# Designing an antibody Fv against a DUF4160 protein

The target is a DUF4160 domain-containing protein from Gammaproteobacteria.

Target sequence: MPSISMFYGLIVYMYFRDNRQHKLPHIHVRYQDEEVVVSISDGDVLEGRIPPAKMKLLQAWIELHKEELVADWALAATGEQPYKIEPLR

Starting heavy and light chains, each numbered sequentially: VH: EVQLVQSGAEVKKPGESLKISCKGSGYDFTYDVIGWVRQMPGKGLEWMGIILLEFGNTRYSPSFQGQVTISADKSITTAYLQWSSLKASDTAMYYCARYDVWGGPAEITLWGQGTLVTVSS VL: DIVMTQTPLSSPVTLGQPASISCRSSQSLQNEFGINLLSWLQQRPGQPPRLLIYEASNRASGVPDRFSGSGAGTDFTLKISRVEAEDVGVYYCMQSGSGPRTFGGGTKVEIK

In silico complex, binder last:
């Protein structure tokens, strides 16, 4: 389970071959005891939740790094190691 | 119709360069992954590597790292496999293949027809 | 690299009878979600490979239900419940769990 970035207490994960309910490009994000699954294309919540202030930070980061996230998804979906992505500053 | 169409068969001499192509059509391949697979005469399948068509990033099998170059031209949805100096041992059928990473099973679901490369003096 | 060992090398079968092909990996193909990242491919004579089974047991679109996959971890099986003339060809297992994809050596299914 590779983490691809960490910032403001958020840990962003992208799983190899993640074929559960969400087949479209997505990331898993953990904050303390909470987890959210978020679409890469629009930043929408697919499952779970994190505090709203953290969600705003996450969505900004997704928009800034969308192309990198899509490339990482293509790698992870095919079983290849995704790149680390620059944290939100 | 979703297809991968490969360039035609090649007959080459050792030491010559070669670039073969794999063009996707009938679908938006923008974020798809194209892989290359070798099949030597009478032998099984060997995975060579992949390219992210939109971004140009590649991953190679260790057996093929430094032996071939995988590249792409996203403006025409085409991936390439290239040798700078062919050897007789490069004689094989070469397939391109598509990973359906956009809502699909993330497996090779589509194969090109193959390009036969024959390298002989 | 994950080594894939496939048996038998050749499986001559009478029309209408079952066939069974085994694939063993040098390490587990199961990911963190319990998904077994093993595929089965069919290559008919003179044709490119075709995906039959993905994730050990899921049939690809358009694949007849006489094909079934089973197994987990390091041991996998492809079964053809009733072999038809169109099933002649070479069958490969392929792993996509870790590192470069690797294939089994192939099993030739033929009508005797």
């Amino acid at each position: 389970m590779p983490s691809i970035s960490m910032f403001y207490g958020l840990i962003v994960y992208m799983y190899f071959r993640d074929n559960r309910q969400h087949k479209l490009p997505h990331i898993h994000v953990r904050y303390q005891d909470e987890e959210v699954v978020v679409s890469i294309s629009d930043g929408d919540v697919l499952e779970g939740r994190i505090p709203p202030a953290k969600m705003k930070l996450l969505q900004a980061w997704i928009e800034l790094h969308k192309e990198e996230l899509v490339a990482d998804w293509a790698l992870a979906a095919t079983g290849e190691q995704p790149y680390k992505i620059e944290p939100l500053r | 119709e979703v297809q991968l169409v490969q360039s035609g068969a090649e007959v080459k001499k050792p030491g010559e360069s070669l670039k073969i192509s794999c063009k996707g059509s009938g679908y938006d391949f923008t974020y798809d992954v194209i892989g290359w697979v070798r099949q030597m005469p009478g032998k099984g399948l060997e995975w060579m590597g992949i390219i992210l068509l939109e971004f140009g990033n590649t991953r190679y099998s260790p057996s093929f790292q430094g032996q071939v170059t995988i590249s792409a031209d996203k403006s025409i949805t085409t991936a390439y496999l290239q040798w700078s100096s062919l050897k007789a041992s490069d004689t094989a059928m070469y397939y391109c293949a598509r990973y359906d990473v956009w809502g699909g099973p993330a497996e090779i679901t589509l194969w090109g027809q193959g390009t036969l490369v024959t390298v002989s003096s | 690299d994950i080594v894939m060992t496939q048996t038998p090398l050749s499986s001559p079968v009478t029309l209408g009878q079952p066939a069974s092909i085994s694939c063993r990996s040098s390490q587990s193909l199961q990911n963190e979600f319990g998904i077994n990242l093993l595929s089965w491919l069919q290559q008919r004579p003179g044709q490119p490979p075709r995906l039959l089974i993905y994730e050990a047991s899921n049939r690809a679109s358009g694949v007849p239900d006489r094909f079934s996959g089973s197994g987990a971890g390091t041991d996998f099986t492809l079964k053809i419940s009733r072999v038809e003339a169109e099933d002649v060809g070479v069958y490969y297992c392929m792993q996509s769990g870790s590192g470069p994809r690797t294939f089994g050596g192939g099993t030739k299914v033929e009508i005797k």

All structures and binding changes here are computed by a structure prediction model, not measured.

## The heavy-chain loops and CDR-L1

Q: Following heavy R59→N, how does the binder compare with the starting design?

A: It is predicted to bind far worse. The arginine lies against target L75, E80 and Y83 and hydrogen-bonds to Y83 and the Q81 backbone. Asparagine is probably too short to do the same, and the variant cannot be placed reliably. The starting design remains the incumbent, the best so far, on which each trial builds.

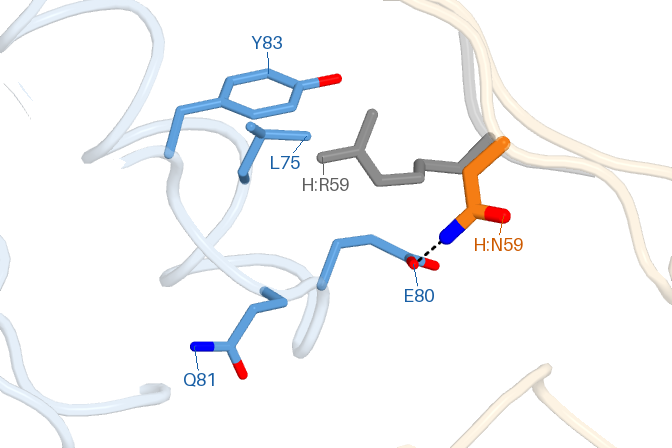
Heavy R59→N, with the old side chain gray, the new one orange, and target L75, E80, Q81 and Y83 blue. The close-ups each come from a single predicted structure, whose polar contacts are dashed; the description keeps to bonds found in a majority of the models.

Q: Is heavy I50→N + heavy R59→H affinity-enhancing, affinity-reducing or affinity-neutral?

A: Strongly affinity-reducing, in the prediction. Heavy I50 rests against target E80, so both mutations replace side chains meeting that residue. No dependable complex emerges, and their effects cannot be separated.

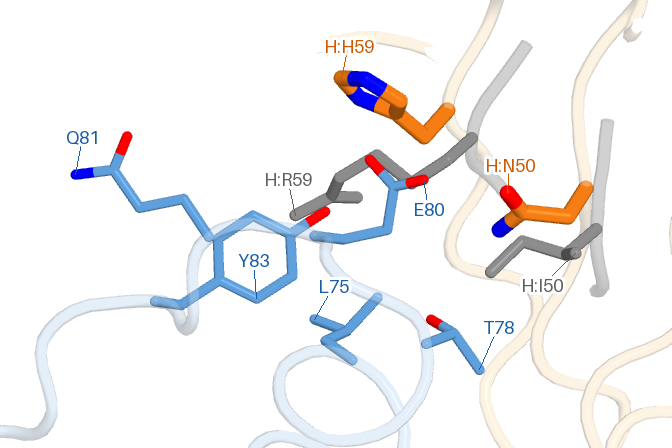
Heavy I50→N + heavy R59→H beside target L75, T78, E80, Q81 and Y83.

Q: Does heavy Y31→F + heavy Y99→R compromise binding, preserve it or strengthen it?

A: Predicted binding is severely compromised. The tyrosines contact target V70 and T78, respectively. One mutation removes a hydroxyl and the other adds a charge, but the variant's placement is too uncertain to show which matters.

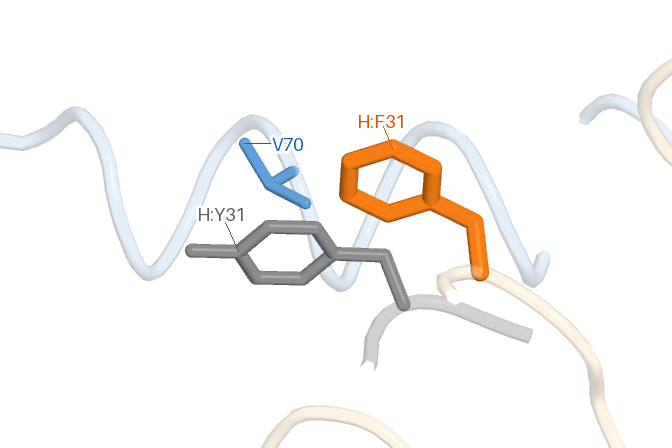
Heavy Y31→F beside target V70.

Q: Does light F33→S bring about stronger binding than the incumbent's?

A: No, modelled binding is about equal, and the incumbent stays. The ring meets target Y15, D18 and R20, whereas serine only grazes D18. A new hydrogen bond from the heavy G104 backbone to target N19 may compensate.

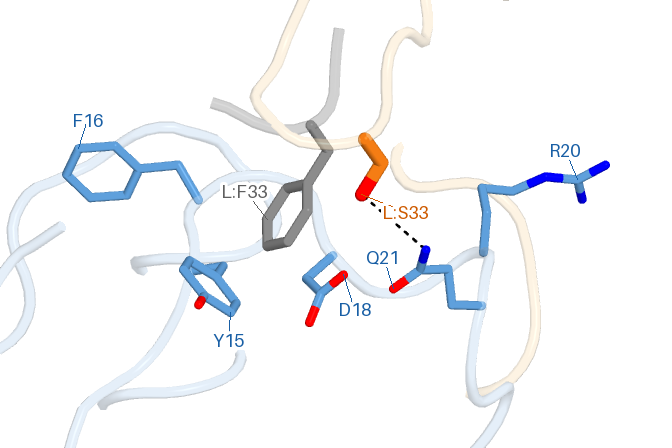
Light F33→S near target Y15, D18 and R20.

Q: Does heavy Y31→W + heavy V33→D favour binding or disfavour it?

A: The pair is predicted to disfavour it sharply. Heavy Y31 sits against target V70, while heavy V33 brushes target A74 and T78. A larger ring or a partly buried charge could be responsible, but there is no trustworthy structure to judge from.

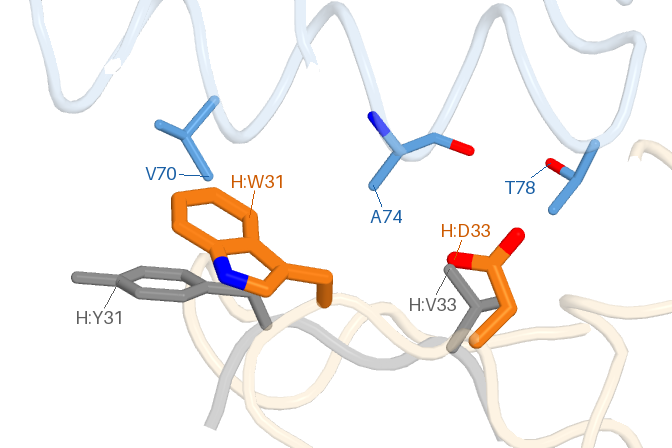
Heavy Y31→W + heavy V33→D, laid onto the earlier design's pose, with target V70, A74 and T78.

Q: After heavy A106→V, how does binding compare with the incumbent's?

A: It is computed to be comparable, so alanine stays. Valine keeps the contact with target A77 and adds a backbone hydrogen bond to target R17, without evident benefit.

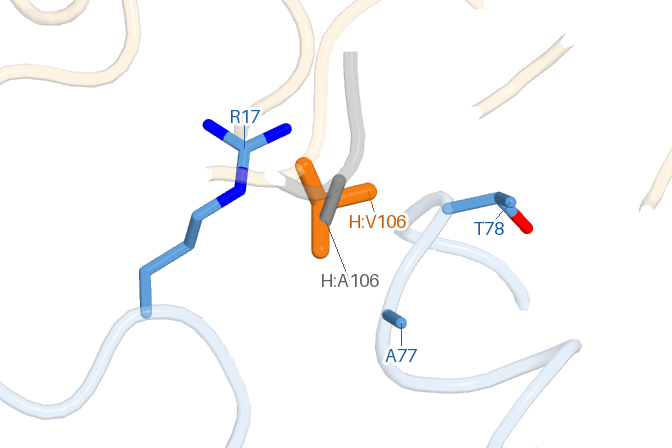
Heavy A106→V near target R17, A77 and T78.

## CDR-H2 and CDR-L1

Q: Is heavy N57→I affinity-enhancing, affinity-reducing or affinity-neutral?

A: Affinity-enhancing, as modelled, and it joins the incumbent. Asparagine touches and hydrogen-bonds to target Y83. Isoleucine gives up that bond but packs against both target L75 and Y83, suggesting that this patch suits a hydrophobic partner. The heavy P105 backbone also gains a hydrogen bond to target N19.

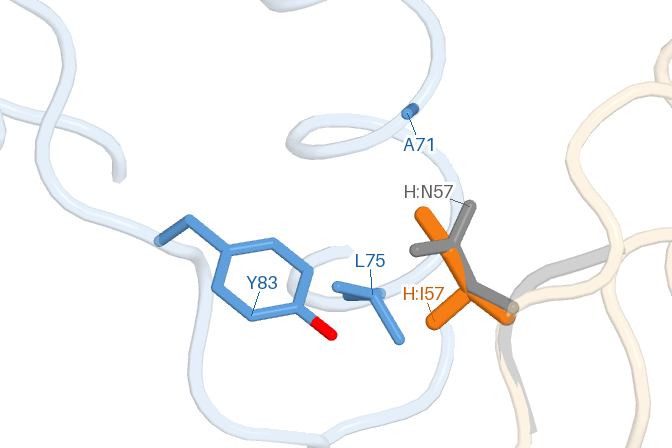
Heavy N57→I beside target A71, L75 and Y83.

Q: Does heavy F55→W + heavy R59→S leave binding compromised, intact or stronger?

A: Compromised, the model predicts. Tryptophan keeps the packing against target E67, V70 and A71 and adds a hydrogen bond to E67. Serine bonds to target E80 but loses arginine's contacts with L75, Q81 and Y83, and heavy I57 leaves target L75. Those losses plausibly outweigh the gains, although this trial isolates neither mutation.

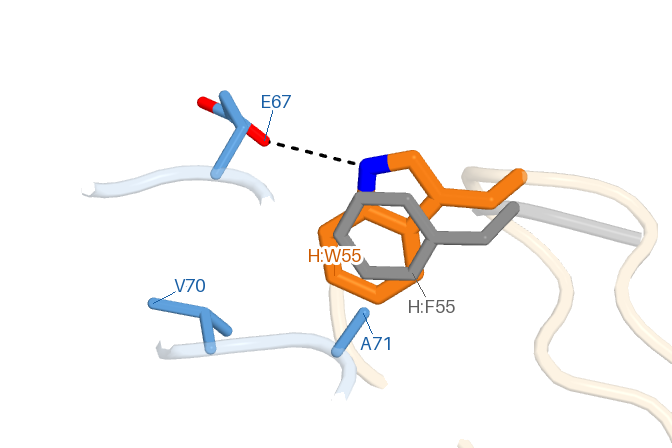
Heavy F55→W beside target E67, V70 and A71.

Q: Does light I35→V give stronger binding than the incumbent's?

A: No, predicted binding roughly matches, and isoleucine stays. Both side chains lie against target R20, so the extra carbon seems dispensable.

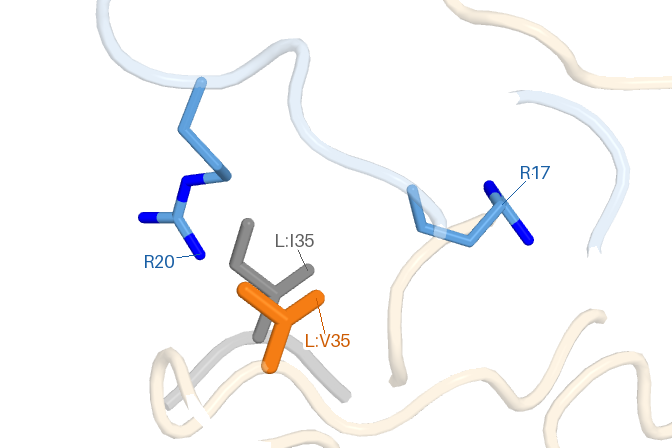
Light I35→V near target R17 and R20.

## CDR-H3 and CDR-L3 around target T78

Q: Does heavy Y99→I + light G97→F favour binding or disfavour it?

A: The pair favours it in the model, and both mutations are carried forward. Isoleucine retains tyrosine's contact with target T78. Phenylalanine skims target R17 and G79, where glycine has no steady contact. Light G99 gains a backbone-to-backbone hydrogen bond with target G79, while light R101 loses its bond to the target T78 backbone. The loop may settle differently, but neither mutation alone can be credited.

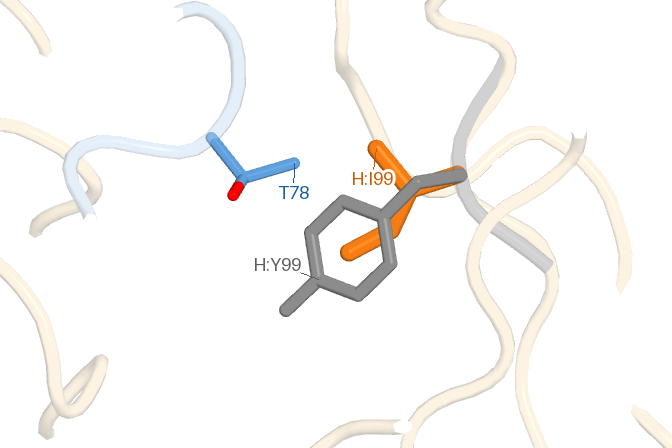
Heavy Y99→I beside target T78.

Q: Following light R101→W, how does the binder compare with the incumbent?

A: It is expected to bind better and becomes the incumbent. Arginine puts a positive charge near target R17, which is also positive. Tryptophan packs against target T78 and hydrogen-bonds to its backbone, though heavy I99 loses touch with that residue. Relief of repulsion and the new contacts probably both help.

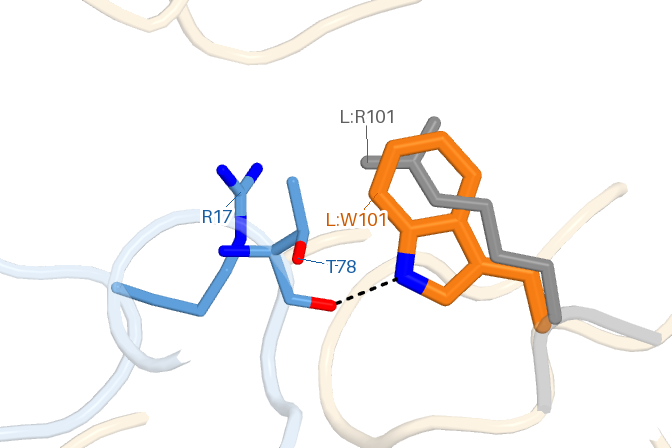
Light R101→W beside target R17 and T78.

## Along the target helix

Q: Is heavy L52→R + heavy R59→F affinity-enhancing, affinity-reducing or affinity-neutral?

A: Computed affinity falls steeply. Leucine covers the nonpolar target residues A71, A74 and L75, an unlikely home for a charge. Phenylalanine cannot supply arginine's hydrogen bonds to target Q81 and Y83. Either could matter, and the model finds no convincing arrangement.

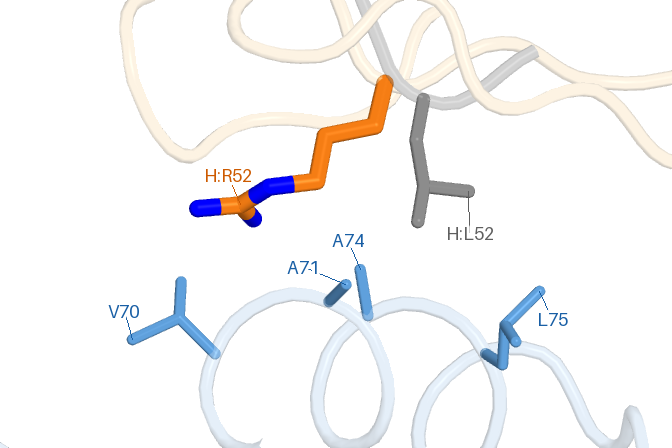
Heavy L52→R beside target V70, A71, A74 and L75.

Q: Does heavy V33→F compromise binding, preserve it or strengthen it?

A: Modelled binding is badly compromised. Valine only just reaches target A74 and T78, while phenylalanine presses against both and L75. Other contacts appear too, including a salt bridge from heavy R59 to target E80. However, heavy L52, F55 and P105 lose their respective contacts with target L75, V70 and N19. The bulky ring may push its neighbours out of place.

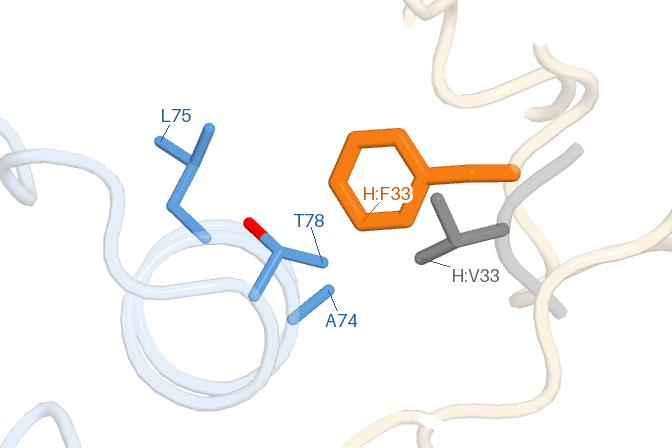
Heavy V33→F beside target A74, L75 and T78.

## The target R17 loop and the neighbouring helix

Q: Does heavy E107→Y bring about stronger binding than the incumbent's?

A: No, predicted binding weakens. Glutamate forms a salt bridge with target R17, whereas tyrosine makes no lasting contact. Light N31 also loses its hydrogen bond to that arginine's backbone, suggesting that the charge pair helps hold the target loop.

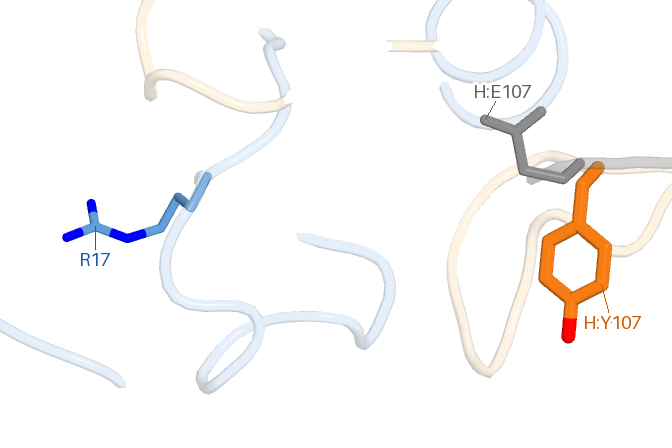
Heavy E107→Y near target R17.

Q: Does heavy E107→D + light W101→R favour binding or disfavour it?

A: It disfavours it, by the prediction. Aspartate keeps the charge but loses the salt bridge to target R17, probably through shorter reach. Arginine gives up tryptophan's hold on target T78 and restores a like charge near R17. Since that undoes an earlier gain, aspartate's own cost is unclear.

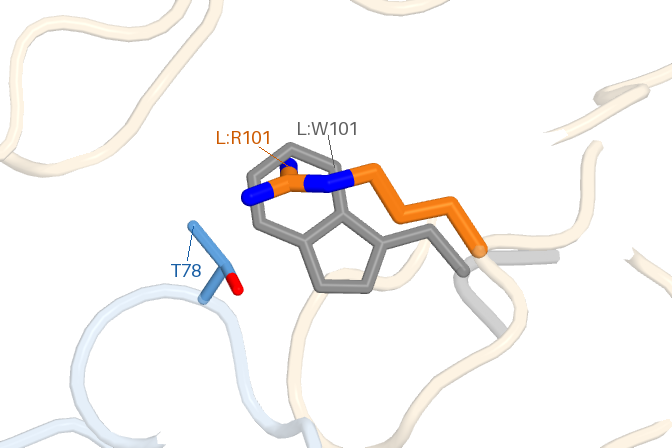
Light W101→R beside target T78.

Q: After light N31→D, how does binding compare with the incumbent's?

A: It is computed to be worse. Asparagine hydrogen-bonds to the target R17 backbone, while aspartate scarcely meets that residue. Heavy P105 and A106 also lose backbone bonds to target N19 and R17. The position appears to need a hydrogen-bond donor more than a negative charge.

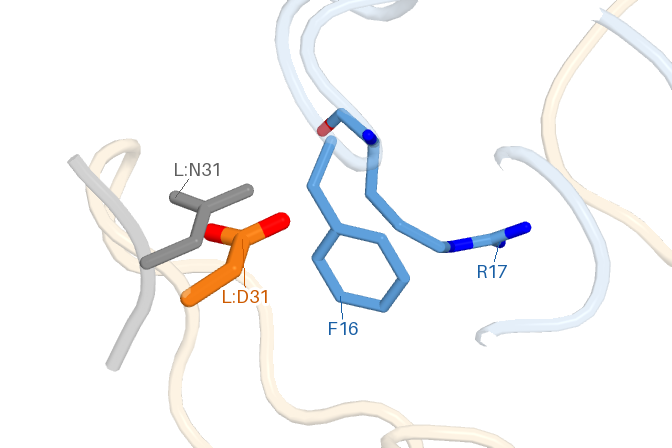
Light N31→D near target F16 and R17.

Q: Is heavy V33→L + heavy F55→K affinity-enhancing, affinity-reducing or affinity-neutral?

A: Affinity-reducing, as predicted. Leucine meets target A74 and T78 more fully than valine, but heavy L52 loses target L75. Lysine forms a salt bridge with target E67 while giving up the ring's contacts with V70 and A71. Crowding, lost hydrophobic packing or both may be responsible.

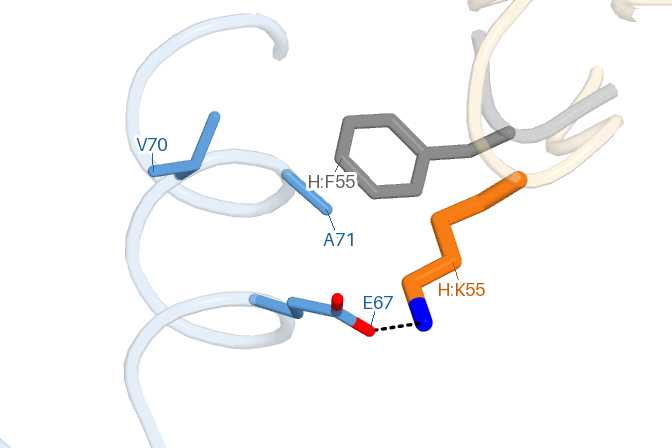
Heavy F55→K beside target E67, V70 and A71.

Q: Does heavy A106→S + light W101→R leave binding compromised, intact or stronger?

A: Expected binding is compromised. Serine keeps alanine's contacts with target R17 and A77 and adds a hydrogen bond to N19. Arginine again trades contacts with target T78 for a like charge near R17. That reversal could explain the decline, leaving serine's own effect unknown.

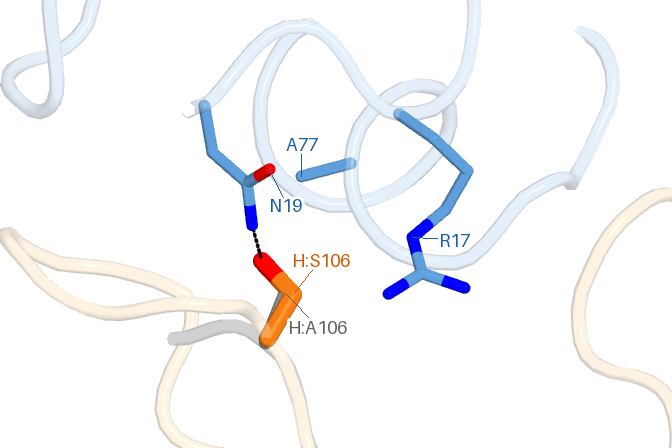
Heavy A106→S near target R17, N19 and A77.

## The whole interface

The best design carries heavy N57→I + heavy Y99→I + light G97→F + light R101→W. It is predicted to bind far better than the start, with a confidently modelled interface.

Final sequences: VH: EVQLVQSGAEVKKPGESLKISCKGSGYDFTYDVIGWVRQMPGKGLEWMGIILLEFGITRYSPSFQGQVTISADKSITTAYLQWSSLKASDTAMYYCARIDVWGGPAEITLWGQGTLVTVSS VL: DIVMTQTPLSSPVTLGQPASISCRSSQSLQNEFGINLLSWLQQRPGQPPRLLIYEASNRASGVPDRFSGSGAGTDFTLKISRVEAEDVGVYYCMQSFSGPWTFGGGTKVEIK

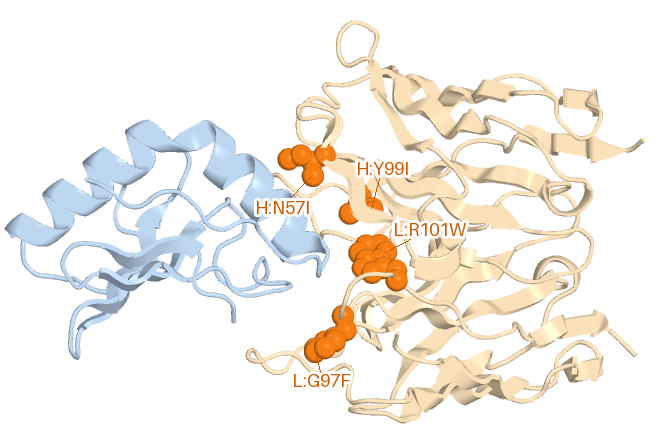
The final complex, with the target pale blue, the binder pale orange and the side chains that differ from the start as orange spheres.

Along the target helix and nearby Y83, the predictions favour hydrophobic packing from heavy Y31, L52, F55, I57, V101 and W102. They also favour the long, hydrogen-bonding arginine at heavy 59, since every variant replacing it fares worse. At target T78, they prefer tryptophan to arginine at light 101, with light G99 bonding to the adjacent target backbone.

Around target R17, the preferred partners are a glutamate at heavy 107 and a neutral amide at light 31. Light 33, light 35 and heavy 106 each tolerate the single mutation tried there.

The predictions argue against bulk at heavy 33, positive charge near target R17 and, less certainly, new charges against the helix's nonpolar face. A new contact is worth judging by what it displaces.